# A nanobody against the phosphocarrier protein HPr

The target is HPr from Bacillota: MTQRTVTIKTSLDARQAAYFVQTASKFNSEIQVSVEDKKINAKSIMGTIALNMKEGQTATIFADGADEALAVEELAAVLC

The starting binder is a nanobody: QVQLQESGGGLVQAGGSLKLSCTASGLVSSLAAMGWFRQIARKKREFVASIMIEYGILNYLDSVKGRFIISRDDAKNTLYLQMNSLKPEDTAVYYCAAALRIGPEPLPEYFDYWGQGTQVTVSS

Computed backbone of the complex, before any changes:
């Protein structure tokens, strides 16, 4: 299991949330994202929108699987 | 391969309404997004509205929010743009576009397929 913490550069609207979920869905790893003690499945559009990720917040990406290292790297790049 | 065919453009007075249609054919099951762009007076194509097909998420250009409504009939593979309260500045060629993948920005370079365009002219 790998994790990475980033500061969100730009608030995510619904379109950007869809892009994030599409990116997460490329990976076989189980992926979660945590913001302000809320933790959701990164492959869930409803969960990702519900996080309401805003510029300046801190997000932690968790991945567990064979492609976990690449997953956290690519998803961190989407957020920062 | 996907082919897009627009219809519904025309001349309308300011304050009026038009509904654009775009029928998709070919490998339509591969599409992740569909949307509308417009080109005003030889400017770059401007994003108007889109739908993320799998998620049902809608996105609009700020200046058209509340006036334009994007929708899709999945059974007919047809995308619609209901344009209400039209203004002279909405005069443009409107293009239907489709993408195999959702891009990081709603820009023309992230859309893979394009229709021929349909003229919308709004007179004052």
């Amino acid at each position: 299991m790998t994790q990475r913490t980033v500061t969100i550069k730009t608030s995510l609207d619904a379109r950007q949330a869809a892009y994030f979920v599409q990116t997460a869905s490329k990976f076989n790893s189980e992926i979660q994202v945590s913001v302000e003690d809320k933790k959701i499945n990164a492959k869930s559009i409803m969960g990702t929108i519900a996080l309401n990720m805003k510029e300046g917040q801190t997000a932690t990406i968790f991945a567990d699987g064979a492609d976990e290292a690449l997953a956290v790297e690519e998803l961190a790049a989407v957020l920062c | 391969q996907v082919q897009l065919q627009e219809s519904g453009g025309g001349l309308v007075q300011a304050g009026g309404s038009l509904k654009l249609s775009c029928t998709a054919s070919g490998l339509v099951s591969s599409l992740a997004a569909m949307g509308w762009f417009r080109q005003i007076a030889r400017k770059k194509r401007e994003f108007v509205a889109s739908i993320m097909i799998e998620y049902g998420i809608l996105n609009y250009l700020d200046s058209v929010k509340g006036r334009f409504i994007i929708s899709r009939d999945d059974a007919k593979n047809t995308l619609y743009l209901q344009m209400n309260s039209l203004k002279p500045e909405d005069t443009a060629v409107y293009y239907c576009a489709a993408a195999l993948r959702i891009g990081p920005e709603p820009l023309p370079e992230y859309f893979d397929y394009w229709g021929q365009g349909t003229q919308v002219t709004v007179s004052s």

The site is a helical patch of HPr comprising Ala14, Arg15, Gln16, Ala18, Tyr19, Val21, Gln22 and Ile45. The nanobody meets it with CDR2 and CDR3, and every replacement below is in those loops. Numbering is sequential along each chain and follows no antibody scheme. The structures and binding effects are all computed, and none has been measured.

## CDR2 and CDR3 across the helical patch

The first design has alanine in place of Met52, which lies against target Arg15, and glutamate in place of Gly103, whose backbone hydrogen-bonds to the same arginine. As far as predicted binding goes, the pair is detrimental. No reliable pose emerges. Lost packing or a crowded loop could each be responsible.

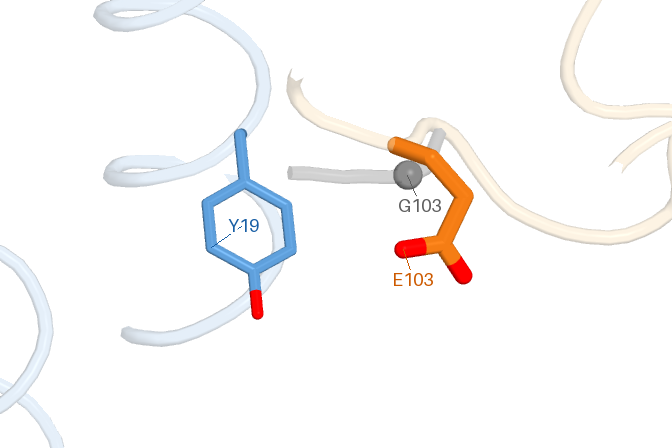
Glutamate in place of Gly103 near target Tyr19, with the old side chain gray, the new one orange and the target blue. In every panel, a dashed line is a polar contact in that particular model; the text goes by what most predictions agree on, which may be fewer bonds.

Next comes arginine in place of Tyr55, whose ring covers target Ala18, Val21 and Ile45. This binder is predicted to underperform the running best, still the starting design. Its placement is uncertain, but a charged side chain probably suits that nonpolar surface poorly.

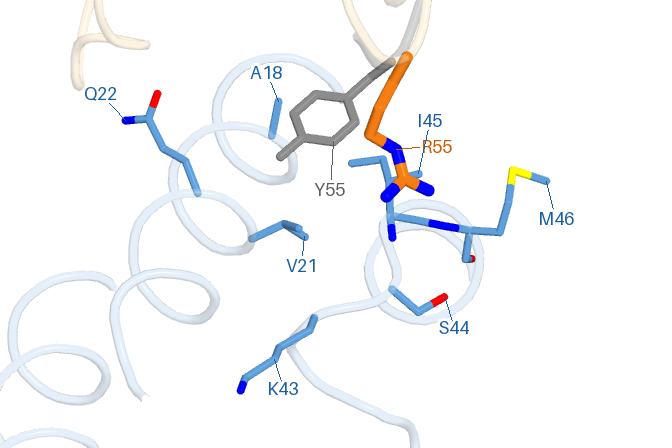
Arginine in place of Tyr55, overlaid on the earlier pose, with target Ala18, Val21 and Ile45.

Aspartate in place of Ile102 alters a residue that touches target Ala18, Tyr19 and Gln22 and makes a backbone hydrogen bond to Gln22. The computed binding call is a loss. The model cannot settle on a pose, plausibly because a short carboxylate is costly to bury where a hydrocarbon sat.

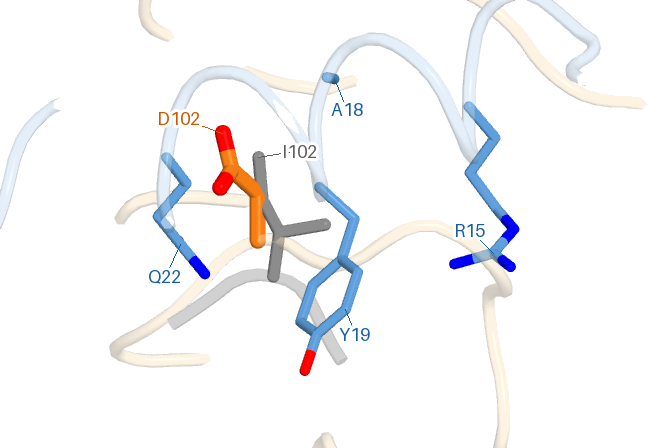
Aspartate in place of Ile102, overlaid on the earlier pose, with target Ala18, Tyr19 and Gln22.

## Around target Arg15 and Gln22

Leucine in place of Met52 comes with arginine in place of Glu105. The methionine rests on target Arg15, which the glutamate only grazes. The pair is predicted to be a large improvement and becomes the running best. Leu52 and Arg105 contact Arg15 much as their predecessors do, while binder Tyr55 loses touch with target Val21. These contacts do not explain the gain, and neither replacement can take the credit alone.

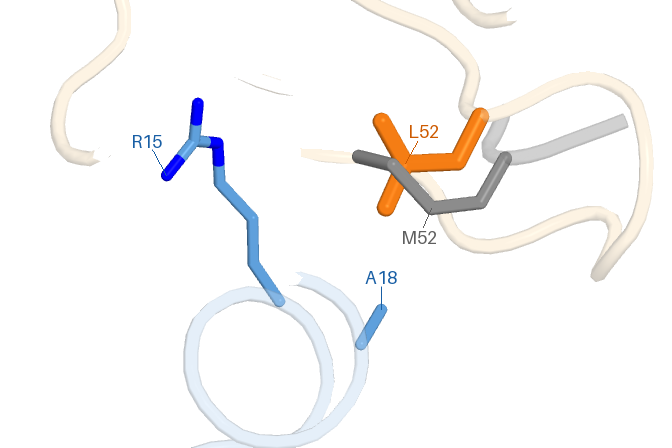
Leucine in place of Met52, beside target Arg15 and Ala18.

On that background, threonine goes in place of Asn59, another residue lying against target Arg15. For modelled binding the replacement is beneficial, and it is carried forward. Thr59 hardly reaches the arginine, so perhaps a more compact side chain leaves it room to settle among the other binder residues.

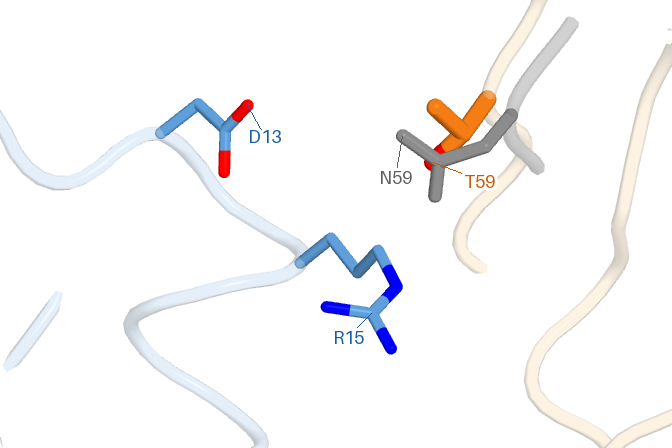
Threonine in place of Asn59, near target Asp13 and Arg15.

Leucine in place of Pro106 changes a CDR3 contact with target Arg15. The binder is predicted to outperform the running best and takes its place. Leu106 keeps the contact, although a hydrogen bond from the binder's Arg105 backbone to Arg15 is lost. Leucine may fit the arginine's aliphatic stem better than the proline ring does.

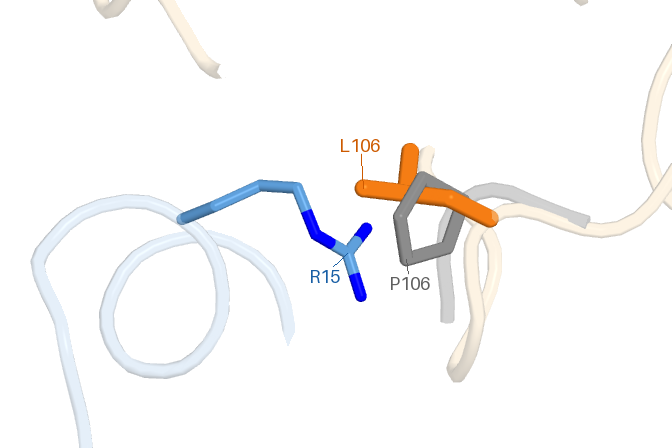
Leucine in place of Pro106, beside target Arg15.

Tyrosine in place of Arg101 changes a residue that just brushes target Gln22. The predicted binding call is essentially no change, so Arg101 stays. The ring does settle against Gln22, but this peripheral contact seems to add little.

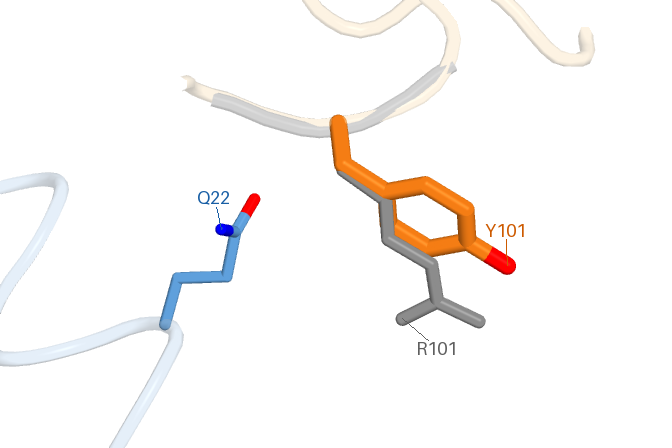
Tyrosine in place of Arg101, beside target Gln22.

Phenylalanine in place of Leu106 enlarges a side chain resting on target Arg15. The model makes this a large setback. The ring still meets the arginine, but the pose shifts and binder Ile57 loses its own contact with Arg15. The space is probably too tight for a rigid aromatic group.

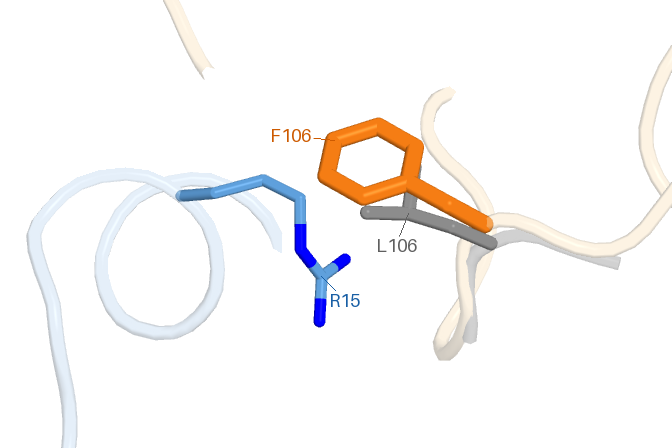
Phenylalanine in place of Leu106, beside target Arg15.

Glutamate in place of Gly103, whose backbone bonds to target Arg15, now appears alone. For predicted binding it is strongly detrimental. The hydrogen bond survives, so the contacts offer no explanation. The loop may need glycine's conformational freedom or its lack of a side chain.

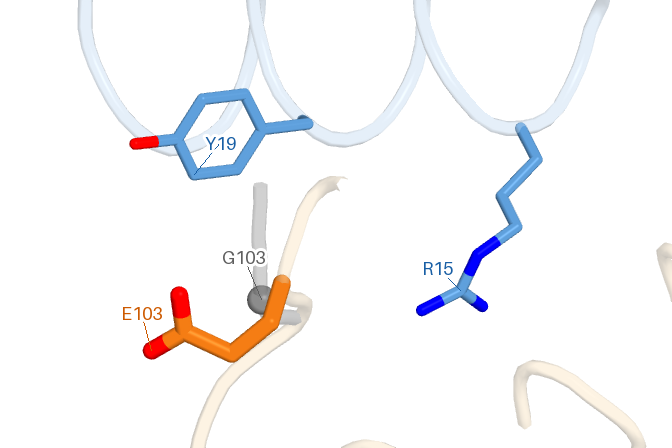
Glutamate in place of Gly103, with target Arg15 and Tyr19.

Asparagine in place of Leu106 puts an amide where hydrocarbon meets target Arg15. This binder is expected to underperform the running best. Asn106 touches the arginine and hydrogen-bonds to it, and the backbone bond from binder Arg105 returns. The extra bonds apparently fail to make up for leucine's nonpolar fit, perhaps because polar groups must shed water to form them.

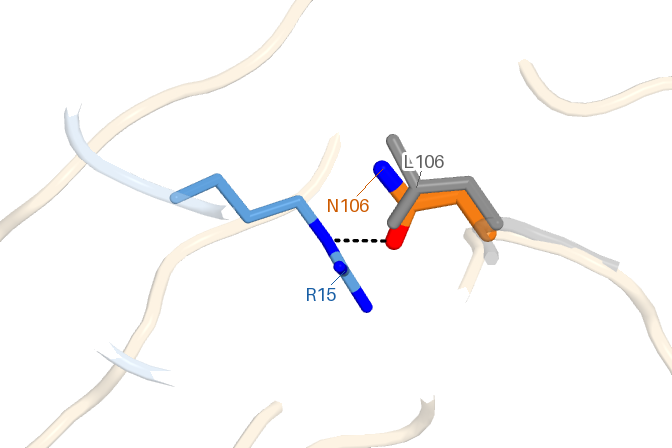
Asparagine in place of Leu106, beside target Arg15.

Leucine in place of Arg105 removes a charge from a residue with only glancing contact to target Arg15. The computed call is a large loss in binding, with no dependable pose. So slight a contact cannot account for this. Arg105 may instead support the loop's shape or the overall charge balance.

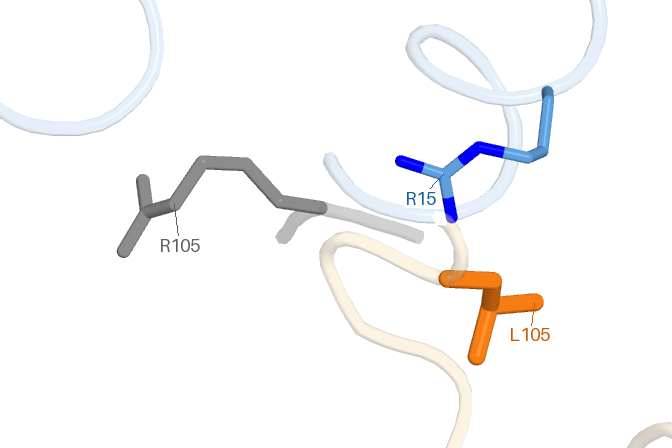
Leucine in place of Arg105, overlaid on the earlier pose, with target Arg15.

Tryptophan in place of Leu52 brings a double ring to another position against target Arg15. It is predicted to be a major setback, and the binder no longer docks convincingly. The indole is probably too bulky to fit there.

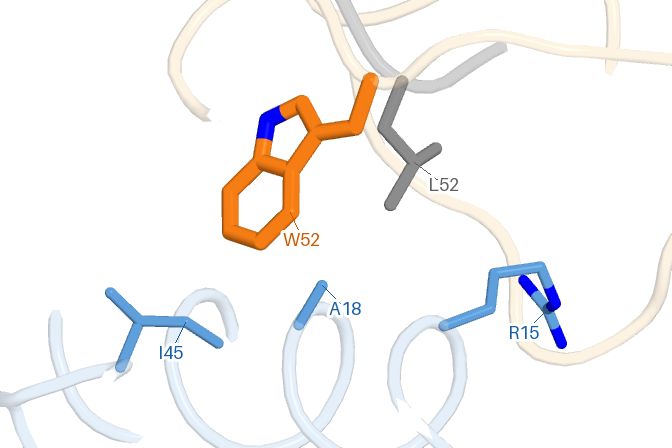
Tryptophan in place of Leu52, with target Arg15, Ala18 and Ile45.

## The CDR2 flank and the CDR3 tip

One design combines phenylalanine in place of Tyr55 with glutamate in place of Pro104. The tyrosine covers target Ala18 and Ile45, while the proline rests on target Tyr19 and bonds to Arg15 through its backbone. In terms of modelled binding, the pair is detrimental. All those contacts persist, leaving it unclear whether the missing hydroxyl, the lost rigidity or the new charge is responsible.

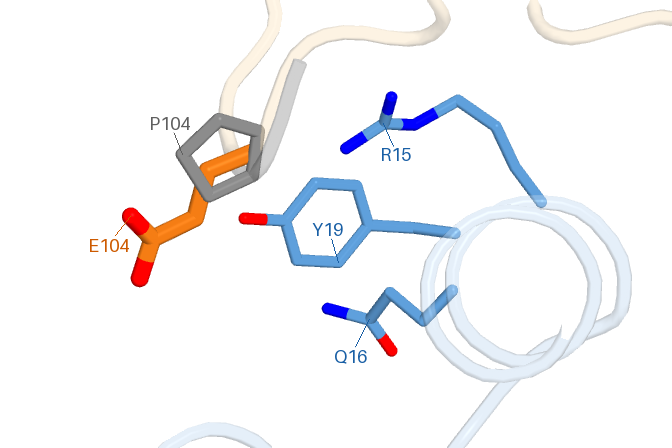
Glutamate in place of Pro104, with target Arg15, Gln16 and Tyr19.

Glutamate in place of Thr59, which skims target Arg15, accompanies serine in place of Ile102, which contacts target Ala18, Tyr19 and Gln22. The binder is predicted to fall far below the running best and has no trustworthy pose. Losing the isoleucine's bulk would fit the earlier aspartate result, but the two effects cannot be separated.

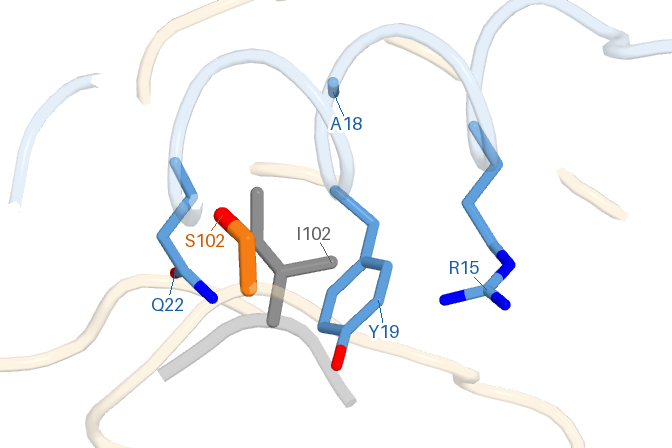
Serine in place of Ile102, overlaid on the earlier pose, with target Ala18, Tyr19 and Gln22.

Valine in place of Ile57 is paired with isoleucine in place of Leu106. Both old residues touch target Arg15, and Ile57 also meets target Ala14. The modelled binding call is a loss. The same contacts remain, so any explanation probably lies in finer details of length or branching at either position.

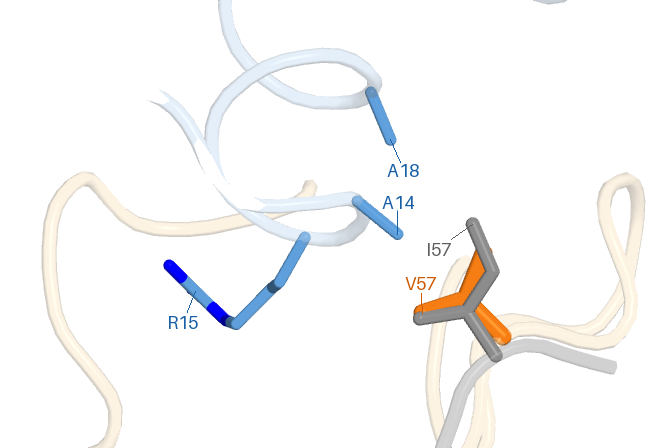
Valine in place of Ile57, with target Ala14, Arg15 and Ala18.

Arginine in place of Thr59 lengthens a side chain that scarcely reaches target Arg15. By prediction, it is a setback. Arg59 lies against target Asp13 and Arg15 and forms a salt bridge with the aspartate. It also brings its positive charge close to Arg15, and that repulsion may outweigh the bridge.

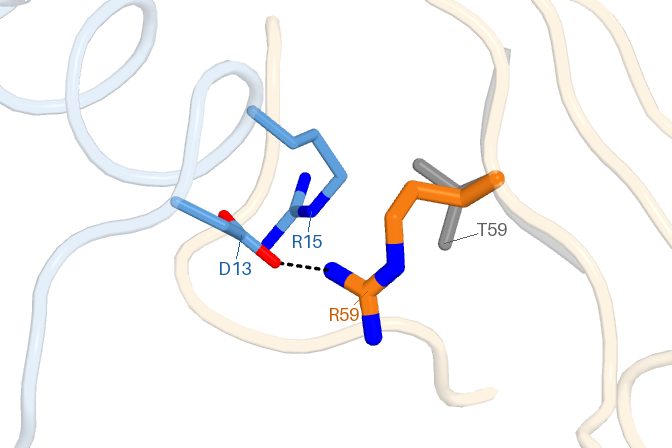
Arginine in place of Thr59, with target Asp13 and Arg15.

Proline in place of Tyr55 and serine in place of Pro104 alter both loops, the first where it meets target Ala18 and Ile45, the second at target Arg15 and Tyr19. For computed binding the pair is severely detrimental, and no clear pose is found. Removing the aromatic ring, distorting CDR2 and loosening CDR3 could all contribute.

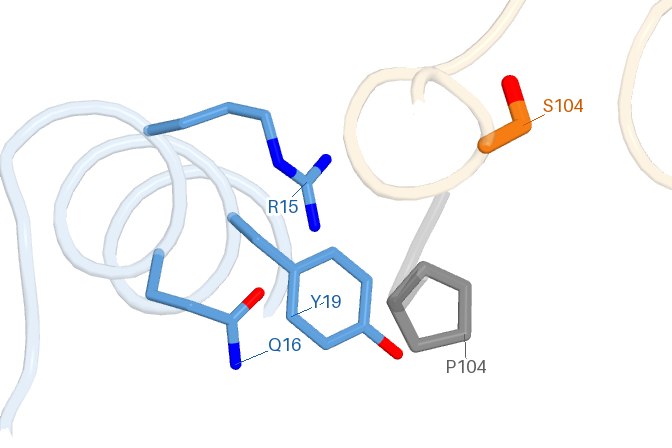
Serine in place of Pro104, overlaid on the earlier pose, with target Arg15, Gln16 and Tyr19.

Glutamine in place of Pro104 isolates the residue that sits on target Tyr19 and offers its backbone to Arg15. This binder is predicted to underperform the running best by a wide margin and cannot be placed with confidence. Proline likely holds the turn in shape while presenting a nonpolar face to the tyrosine.

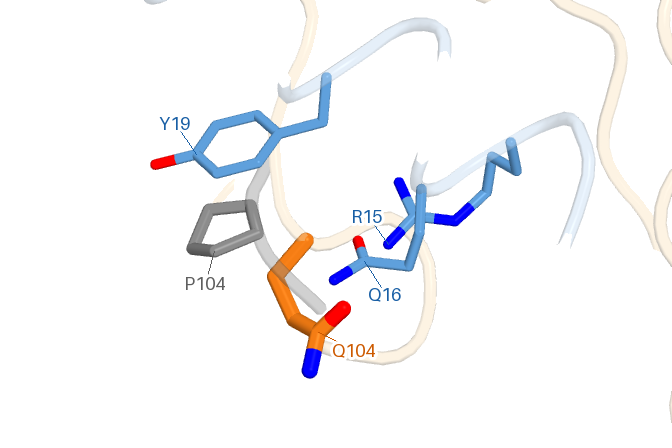
Glutamine in place of Pro104, overlaid on the earlier pose, with target Arg15, Gln16 and Tyr19.

Proline in place of Arg101, at the fringe of target Gln22, comes with asparagine in place of Gly103, a backbone partner of target Arg15. The predicted call is a large loss in binding, with the pose left undetermined. Either replacement could disturb the CDR3 turn by restricting its backbone.

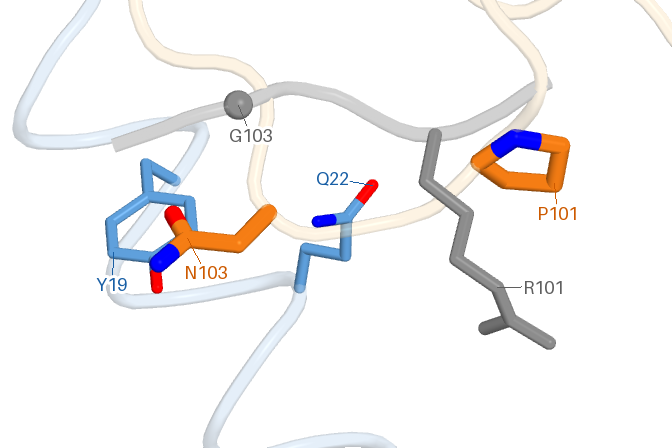
Asparagine in place of Gly103 and proline in place of Arg101, overlaid on the earlier pose, with target Tyr19 and Gln22.

## The whole interface

The best design overall carries Leu52, Thr59, Arg105 and Leu106: QVQLQESGGGLVQAGGSLKLSCTASGLVSSLAAMGWFRQIARKKREFVASILIEYGILTYLDSVKGRFIISRDDAKNTLYLQMNSLKPEDTAVYYCAAALRIGPRLLPEYFDYWGQGTQVTVSS

It is predicted to bind far better than the starting nanobody, and its interface is modelled with confidence.

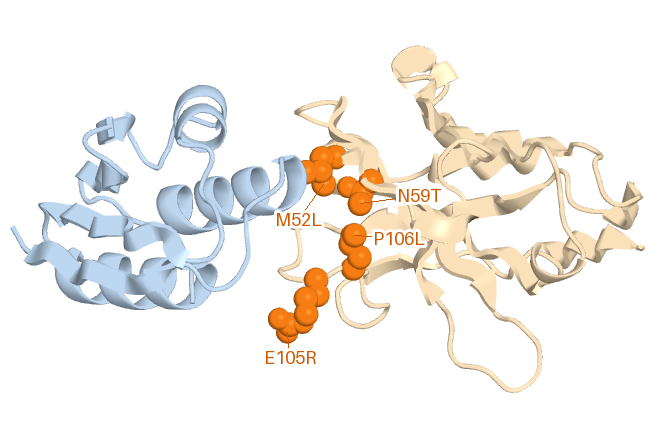
The final complex, with HPr pale blue, the nanobody pale orange and the side chains that differ from the start as orange spheres.

The predictions favor a binder that surrounds target Arg15 with medium-sized aliphatic side chains, here Leu52, Ile57 and Leu106, and offers it backbone hydrogen bonds from Gly103 and Pro104. They also favor nonpolar cover for the neighboring surface: binder Tyr55 over target Ala18 and Ile45, Ile102 against target Ala18, Tyr19 and Gln22, and Pro104 on target Tyr19. At the binder's margins they prefer a compact threonine at 59 and arginine at 105, while position 101 accepts arginine or tyrosine.

They disfavor bulky aromatics at 52 and 106, arginine at 55 or 59, a short polar residue at 102, and the replacements tried in the glycine and proline turn. In these models, an added hydrogen bond or salt bridge does not by itself make a better binder, and a close nonpolar fit around target Arg15 appears to count for more.